Engineer: The target is a MarR family DNA-binding transcriptional regulator from Micrococcales, or possibly one domain of it: MAANRPIGFWLRLVDGLINEQFDATVEEHGVTRRQWQIMNVLAEAPATAAELNESLKPFFTQTAEESSAEHLDELLESNWITDDDGKYSLTELGRKSLTLLGDVVDRNRKQVTEGVSDREYEATLDVLQRMARNLGWEG

The starting antibody Fv, numbered sequentially along each chain, is: VH: EVQLQQSGPELVKPGASVKVSCKASGYTFTDGIIYWVKQNHGESLEWIAYIVPESGSSFYNQKFQGKATVTLDKSSSTAFMHLNSLTSEDSAVYYCARSQFLLGFWGQGTLVTVSA VL: QAVVTQESALTTSPGETVTLTCRSSTGRSISRYAVNWVQEKPDHLFSGLIGVRNKRNPGVPARFSGSLTGDKAVLTITGAQTEDEAIYFCALNHRFQWVFGGGTKLTVL

In silico complex, binder last:
């Protein structure tokens, strides 16, 4: 049945596999996707739990409220963040760790295009962007 | 096939330095993280550091901060670990290992002996 | 600071199923760690067996499998062979920091 699948099937499959690889990449270092998200928000500015919740709301599932507290506790235990009277900030160790994790994520992302020429990749992006514009994207 | 070939054994005096090499072959060098691990005589393993070959970014076990420095040379597909100010407690077998989601491939080990 | 506990030694026979266990002292579910299993054969021959999401390293025989059960990680060897006589290390990664267990010496008689 896979031989005649439409483009929407392939888009969903490739996107799902990319997300699985991302999760596995951060998990290799004992870090959750939510912790990655929290640290990236804190890299911009210190934030309260409420501000983190608002910034991360687009990524929430039905369990988001309970899972954030445990993730924050773990980041505090590792000294990657500090809690100053309810305001969280990255430590120097947290910033270094986020940078290193970013490098690891970027390395693994390049593996997605192994065996795909730059020309093929650029053509694929152009085709997808044209399809998105046909469907109403203003980019 | 993936291979990690380490430099030969070192016998050195206290206070000296040593540089262990780890030459990778059988894969694209920038595709794997290189870990360094210490095995003390008859004891468990300790991780020392790792380095991301593409960016050169590294992360150190606090215990080895200041003791070990990891570097690499992309053109020769070789990673290096420099140990300074050696003492008898540094006598061990040192390994490099390649990871892509797991510590799958290890070098053969480099015995470092520090003897007065 | 986690302490990783493994059985010090186990004995099995060819063809038997044997399980090796790995626990962390933190009380946290083992699923919060990146669990790796590493084999040391004679003459310091190390190789990775099982990694993140219990994925086998390419070339590792199918008789090796990993699982997570409650507060422990389990390595199972289904139909052990004499060549499986080795020391098996559990390694946990927590925020770029590895903690190795003391290793389990498996004897196959």
């Amino acid at each position: 049945m896979a031989a005649n699948r439409p483009i929407g099937f392939w888009l969903r499959l490739v996107d799902g596999l990319i997300n699985e690889q991302f999760d596995a990449t951060v998990e290799e270092h004992g870090v959750t996707r939510r912790q990655w998200q929290i640290m990236n928000v804190l890299a911009e500015a210190p934030a309260t739990a409420a501000e983190l919740n608002e910034s991360l709301k687009p990524f929430f599932t039905q369990t988001a409220e309970e899972s954030s507290a445990e993730h924050l506790d773990e980041l505090l235990e590792s000294n990657w963040i500090t809690d100053d009277d309810g305001k969280y900030s990255l430590t120097e160790l947290g910033r270094k760790s986020l940078t290193l994790l970013g490098d690891v994520v970027d390395r693994n992302r390049k593996q997605v295009t192994e065996g795909v020429s730059d020309r093929e990749y650029e053509a694929t992006l152009d085709v997808l962007q044209r399809m998105a514009r046909n469907l109403g994207w203003e980019g | 096939e993936v291979q990690l070939q380490q430099s030969g054994p070192e016998l050195v005096k206290p206070g000296a330095s040593v540089k262990v090499s780890c030459k990778a072959s059988g894969y694209t060098f920038t595709d794997g993280i290189i870990y360094w691990v210490k095995q003390n005589h008859g004891e468990s393993l300790e991780w020392i550091a790792y380095i991301v070959p593409e960016s050169g970014s590294s992360f150190y076990n606090q215990k080895f901060q200041g003791k070990a420095t990891v570097t690499l040379d992309k053109s020769s597909s070789t990673a290096f670990m420099h140990l300074n100010s050696l003492t008898s407690e540094d006598s061990a077998v040192y390994y490099c290992a390649r990871s892509q989601f797991l510590l799958g491939f290890w070098g053969q080990g480099t015995l470092v002996t520090v003897s007065a | 600071q986690a302490v990783v506990t493994q059985e010090s030694a186990l004995t099995t026979s060819p063809g038997e199923t044997v399980t090796l266990t790995c626990r962390s002292s933190t009380g946290r579910s083992i699923s919060r760690y990146a669990v790796n299993w590493v084999q040391e054969k004679p003459d310091h021959l190390f190789s990775g067996l099982i990694g993140v999401r219990n994925k086998r390293n390419p070339g590792v025989p199918a008789r090796f499998s990993g699982s997570l059960t409650g507060d422990k990680a389990v390595l199972t060897i289904t139909g052990a062979q004499t060549e499986d006589e080795a020391i098996y290390f559990c390694a946990l990664n927590h925020r770029f920091q590895w903690v190795f267990g003391g290793g389990t010496k498996l004897t196959v008689l």

Analyst: All the structures and binding effects here are computed predictions rather than measurements.

Engineer: What happens with VH G32Y and VL R95K?

Analyst: VH G32 grazes target R107. VL R95 forms a salt bridge with target E74, hydrogen bonds to Q35 and the H29 backbone, and lies against S78 and W80. Predicted affinity is about unchanged, so we keep the starting design. Lysine preserves the charge and those contacts, adding bonds to G30, while the tyrosine only skims the target.

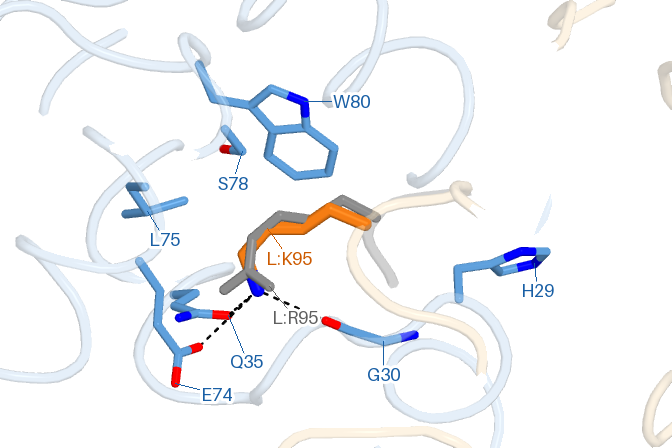
VL R95K beside target H29, Q35, E74 and W80, with the old side chain gray, the new one orange and target residues blue. Here and below, any dashes link polar atoms that lie close in one sampled model; some don't hold up in repeat predictions, and the text doesn't count them.

Engineer: What about VL V52L with VL R95F?

Analyst: VL V52 rests against target E27 and E28, and VL R95 has its salt bridge to E74. This design is predicted to bind more tightly and becomes the best design so far. Leucine also reaches target A24. Phenylalanine gives up the salt bridge but adds contact with G30, V31 and L75, while VL H94 now hydrogen bonds to E74. A ring may fill this partly hydrophobic site better, though either change could contribute.

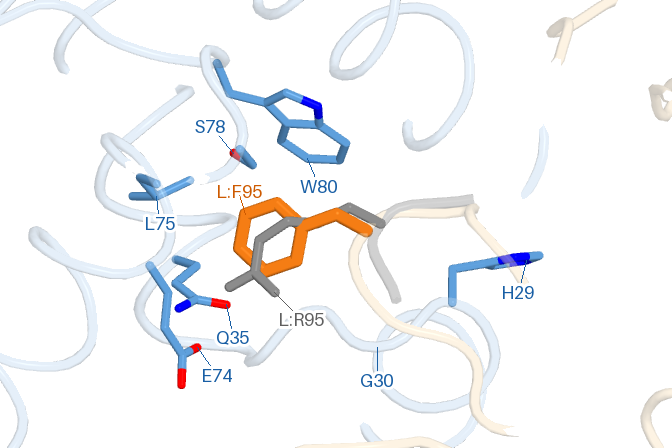
VL R95F among target H29, Q35, E74, L75 and W80.

Engineer: And VH V52I with VH L102I?

Analyst: VH V52 contacts target L100, and VH L102 contacts E28. Predicted affinity increases, and both changes carry forward. VH I52 spans target L100 and V104, whereas VH I102 hardly reaches E28. Fuller coverage of that hydrophobic patch is the likelier explanation, but the changes aren't separated.

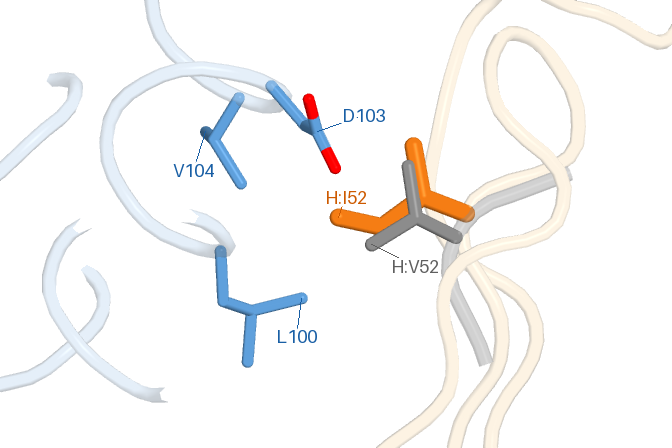
VH V52I near target L100, D103 and V104.

Engineer: How do VH G32S and VL F95I fare?

Analyst: VH G32 is at the fringe near target R107, while VL F95 nestles among G30, Q35, E74, L75, S78 and W80. By the model, this design is much less likely to bind, and we drop it. Serine stays peripheral. Isoleucine touches target V31 but loses Q35 and L75, suggesting that a branched hydrophobic side chain cannot stand in for the ring.

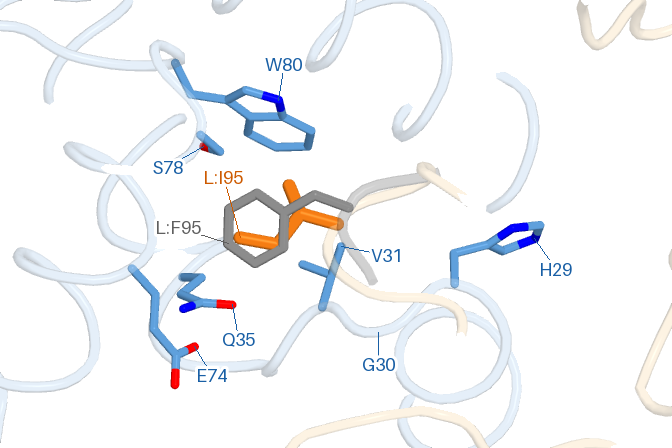
VL F95I with target H29, V31, Q35, S78 and W80.

Engineer: Suppose we make VH F101Y and VL F96Y.

Analyst: VH F101 lies against target A24 and E28, and VL F96 against H29, W80, L100 and L101. Predicted affinity decreases, so neither is kept. VH Y101 gains hydrogen bonds to target T25 and N108, but VL Y96 gains no partner for its hydroxyl. Burying that polar group among hydrophobic residues may be the cost.

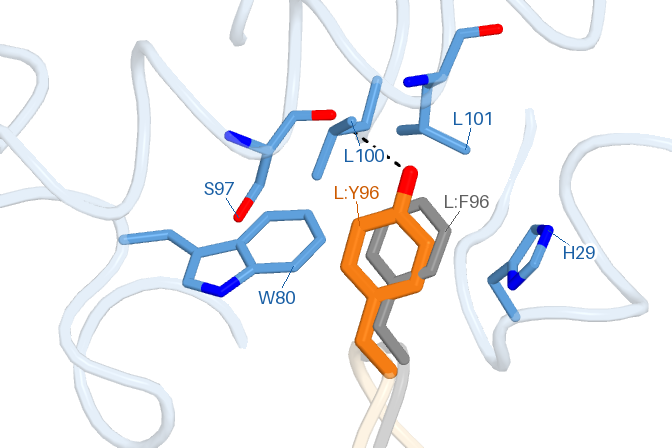
VL F96Y beside target H29, W80, L100 and L101.

Engineer: What do VH T30D and VH F101M do?

Analyst: VH T30 only brushes target R107. VH F101, besides touching A24 and E28, hydrogen bonds to E28 through its backbone. The model finds binding about as likely, and the best design so far stands. Methionine retains those contacts, so a ring seems optional here. Aspartate forms no salt bridge with R107.

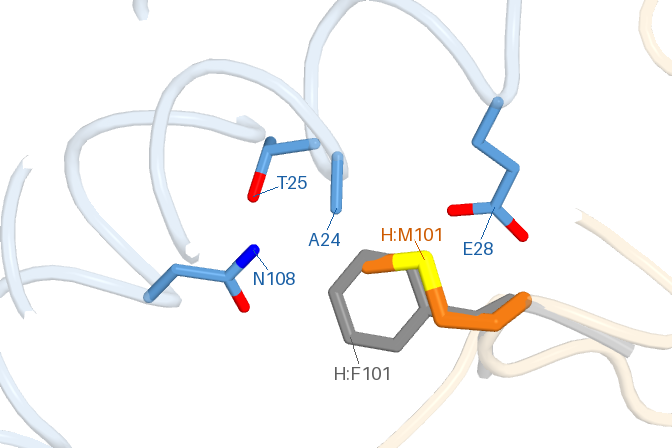
VH F101M near target A24, T25, E28 and N108.

Engineer: What if we combine VH G32A with the reversion VL L52V?

Analyst: VH G32 skims target R107, and VL L52 covers A24, E27 and E28. Predicted affinity holds about level, so neither is adopted. Alanine adds no contact, and valine still touches A24 and E28. This hints that the earlier gain owed more to VL R95F than to the leucine.

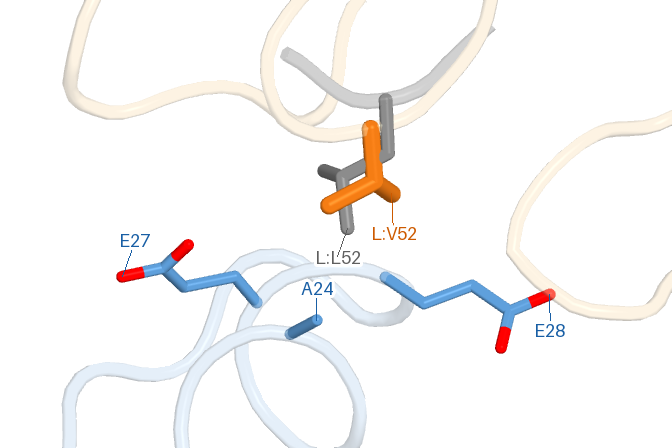
VL L52V against target A24, E27 and E28.

Engineer: How about VL N93K with VL F95Y?

Analyst: VL N93 leans on target H29, and VL F95 fills the site by L75 and W80. The pair is predicted to bind far more weakly and is discarded. Lysine gains a hydrogen bond to target H29, and tyrosine gains bonds to Q35 and E74, so the contacts don't explain the loss. Either larger side chain might crowd the loop.

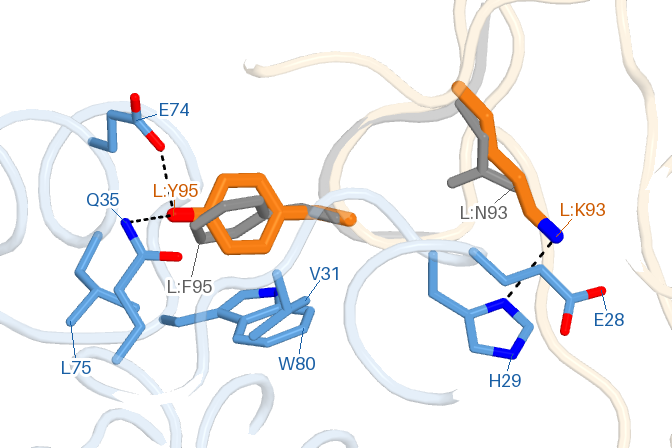
VL F95Y and VL N93K around target H29, Q35, E74 and W80.

Engineer: And VH S58T with VL F95H?

Analyst: VH S58 has only glancing contact with target K96. VL F95 meets polar Q35 and S78 without hydrogen bonding to either. This design is more likely to bind, by the model, and becomes the best design so far. Histidine stays against target L75 and W80 while hydrogen bonding to Q35 and S78. A compact polar ring plausibly suits this mixed site. Threonine remains marginal, though its share isn't isolated.

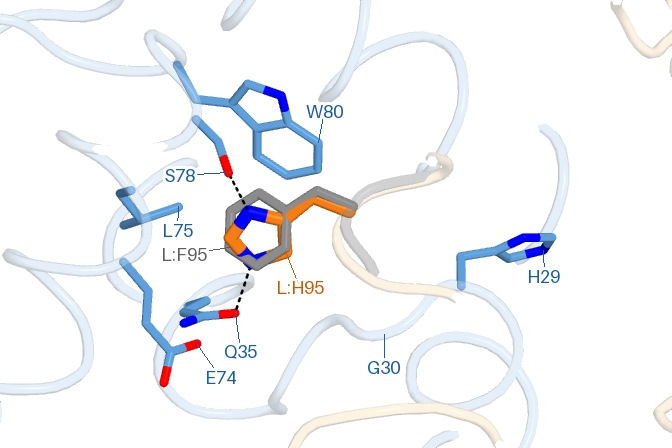
VL F95H among target Q35, E74, L75, S78 and W80.

Engineer: What comes of VH I33D and VH Q100H?

Analyst: VH I33 lightly touches target H29 and V104, and VH Q100 grazes E28 and Q111. Predicted affinity is much the same, and we keep neither. Aspartate forms a salt bridge with target R107, while histidine stays at the margin. The cost of taking the charges out of water may offset the new bridge.

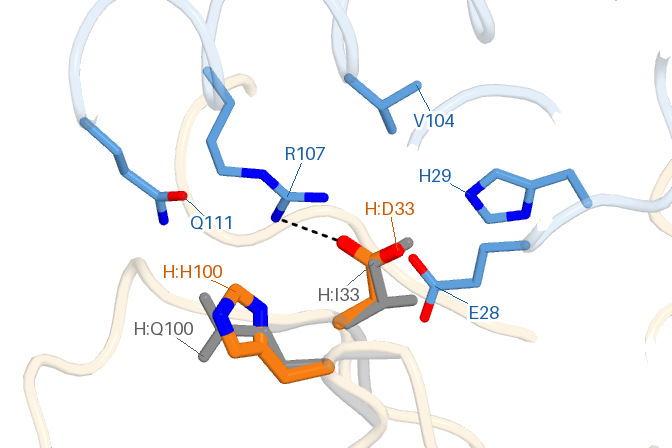
VH I33D and VH Q100H near target E28, H29, V104, R107 and Q111.

Engineer: Does pairing VH Q100H with VL L52V change anything?

Analyst: VH Q100 is loosely beside target E28 and Q111, and VL L52 sits on A24, E27 and E28. The design is predicted to bind about as tightly, so it isn't taken up. Valine reaches the same residues and histidine makes only faint contacts. Either aliphatic side chain appears adequate at VL 52.

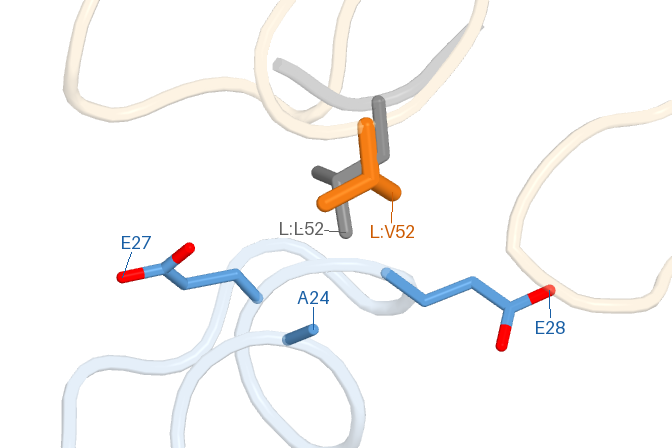
VL L52V beside target A24, E27 and E28.

Engineer: What about VH S57N with VH Q100H?

Analyst: VH S57 hydrogen bonds to target D103, while VH Q100 has little contact. There is no real shift in predicted affinity, and the best design so far remains. Asparagine preserves the bond, so either small donor seems to serve. Histidine just brushes target E28, and a new salt bridge from VH D31 to R107 brings no evident gain.

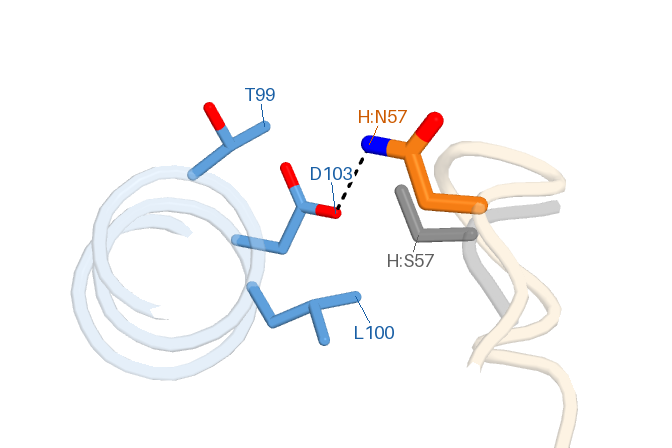
VH S57N near target T99, L100 and D103.

Engineer: And VH I33D together with VH S57N?

Analyst: VH I33 skirts target H29 and V104, and VH S57 bonds to D103. By the model, binding is about equally likely, so both are left out. The aspartate again pairs with target R107, and asparagine again bonds to D103. An extra charge pair here seems to add little.

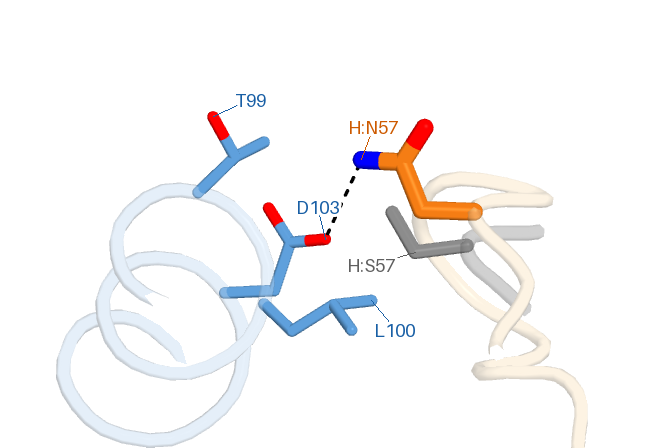
VH S57N with target T99, L100 and D103.

Engineer: What follows from VH E54A and VH Q100H?

Analyst: VH E54 rests on target R107 and forms a salt bridge with K110, while VH Q100 remains peripheral. Predicted affinity scarcely moves, and nothing carries forward. Alanine keeps the R107 contact but loses the bridge, and histidine again adds little. That bridge is probably exposed enough to be dispensable.

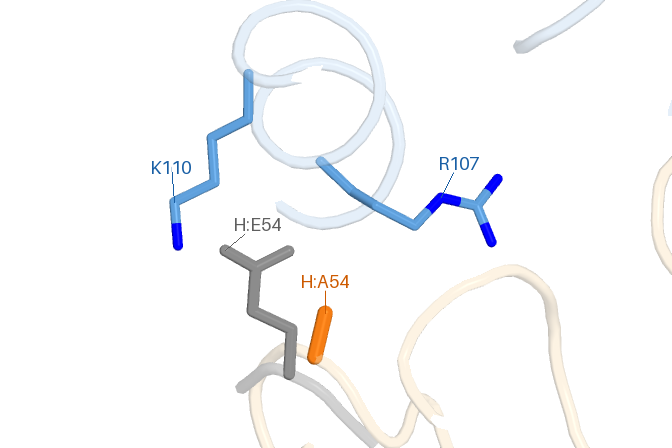
VH E54A beside target R107 and K110.

Engineer: How do VH T30Y and VL H95V compare?

Analyst: VH T30 grazes target R107. VL H95 hydrogen bonds to Q35 and S78 and contacts V31, E74, L75 and W80. Predicted affinity decreases sharply, so we set this design aside. Tyrosine stays on the fringe. Valine retains only the backbone bond to target H29 and contact with S78 and W80. Like isoleucine, it probably leaves the site underfilled.

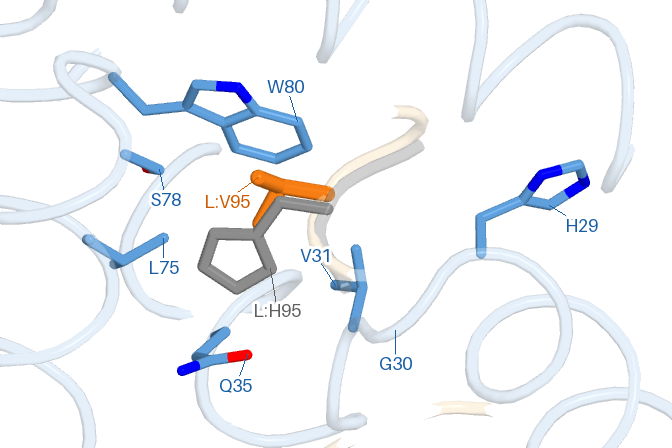
VL H95V among target H29, V31, Q35, L75, S78 and W80.

Engineer: What happens with VH S99L and VL F96Y?

Analyst: VH S99 hydrogen bonds to target E28, and VL F96 sits among H29, W80, S97, L100 and L101. This design is predicted to bind more weakly and isn't kept. Leucine touches E28 but loses the bond. Tyrosine bonds to the target L101 backbone but loses S97 and L100. Both designs with VL F96Y decline, suggesting the hydroxyl fits poorly, although it never appears alone.

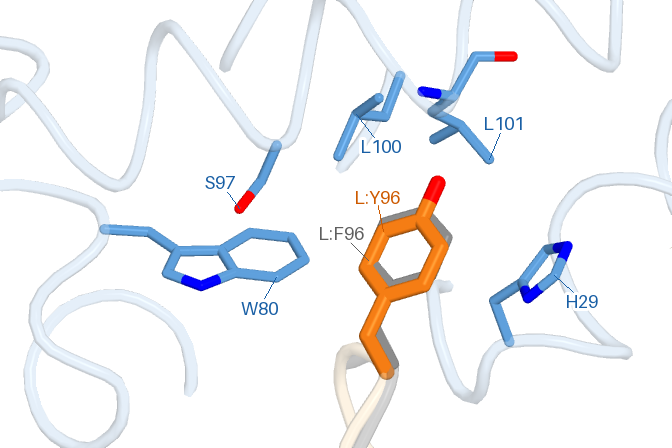
VL F96Y near target H29, W80, S97, L100 and L101.

Engineer: And VH Y50N with VH S55P?

Analyst: VH Y50 contacts target L100, and VH S55 touches and hydrogen bonds to D103. Predicted affinity stays about the same, and neither is adopted. Asparagine has no stable target contact, and proline touches D103 without the bond. Neighboring binder residues may cover both sites well enough.

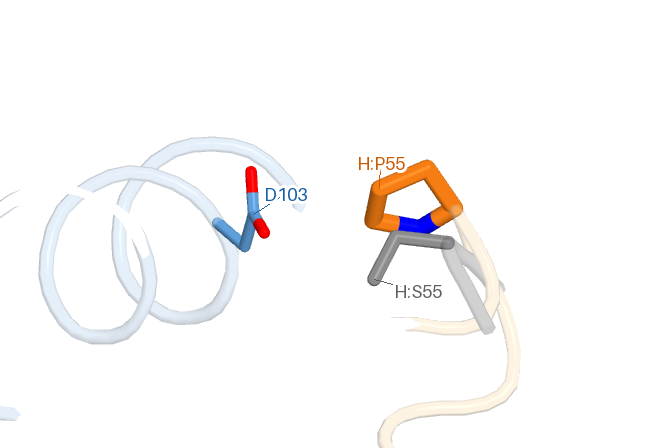
VH S55P beside target D103.

Engineer: Which design is best overall?

Analyst: The one with VH V52I, S58T and L102I and VL V52L and R95H. It is predicted to bind much more tightly than the start, with a confidently modelled interface. Its sequence is: VH: EVQLQQSGPELVKPGASVKVSCKASGYTFTDGIIYWVKQNHGESLEWIAYIIPESGSTFYNQKFQGKATVTLDKSSSTAFMHLNSLTSEDSAVYYCARSQFILGFWGQGTLVTVSA VL: QAVVTQESALTTSPGETVTLTCRSSTGRSISRYAVNWVQEKPDHLFSGLIGLRNKRNPGVPARFSGSLTGDKAVLTITGAQTEDEAIYFCALNHHFQWVFGGGTKLTVL

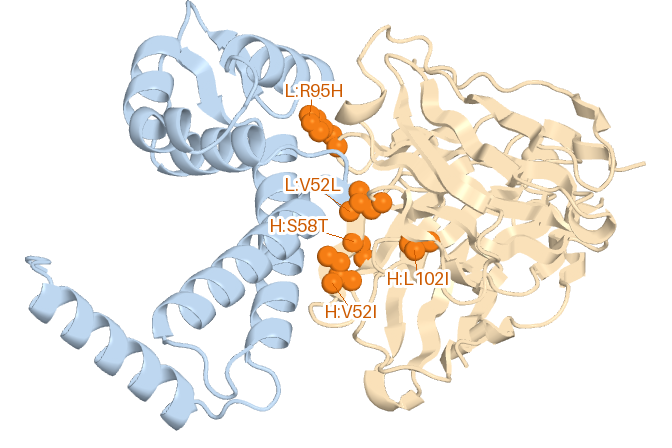
The whole final complex, with the target pale blue, the binder pale orange and side chains that differ from the start as orange spheres.

Engineer: So what does this target want from a binder?

Analyst: The predictions favor VL 95 and 96 as the core, both bonding to the target H29 backbone. At VL 95 they favor histidine, which lies against target L75 and W80 and bonds to Q35 and S78, with phenylalanine next. At VL 96 they favor phenylalanine, against target W80, L100 and L101.

Around that core, the favored design covers target L100 and V104 with VH I52 and offers small hydrogen bond donors from VH 57 to D103 and VH 99 to E28. Hydrophobic side chains at VH 101 and VL 52 meet target A24 and E28. VL R28, R32 and R53 pair with target E70, E74, E77 and E27, though no change tests them.

The predictions argue against valine or isoleucine at VL 95, tyrosine at VL 96, and VL N93K combined with tyrosine at VL 95, bearing in mind that every change comes paired with another. Adding or removing salt bridges at target R107 and K110 makes little predicted difference, so the fit of the core appears to matter more.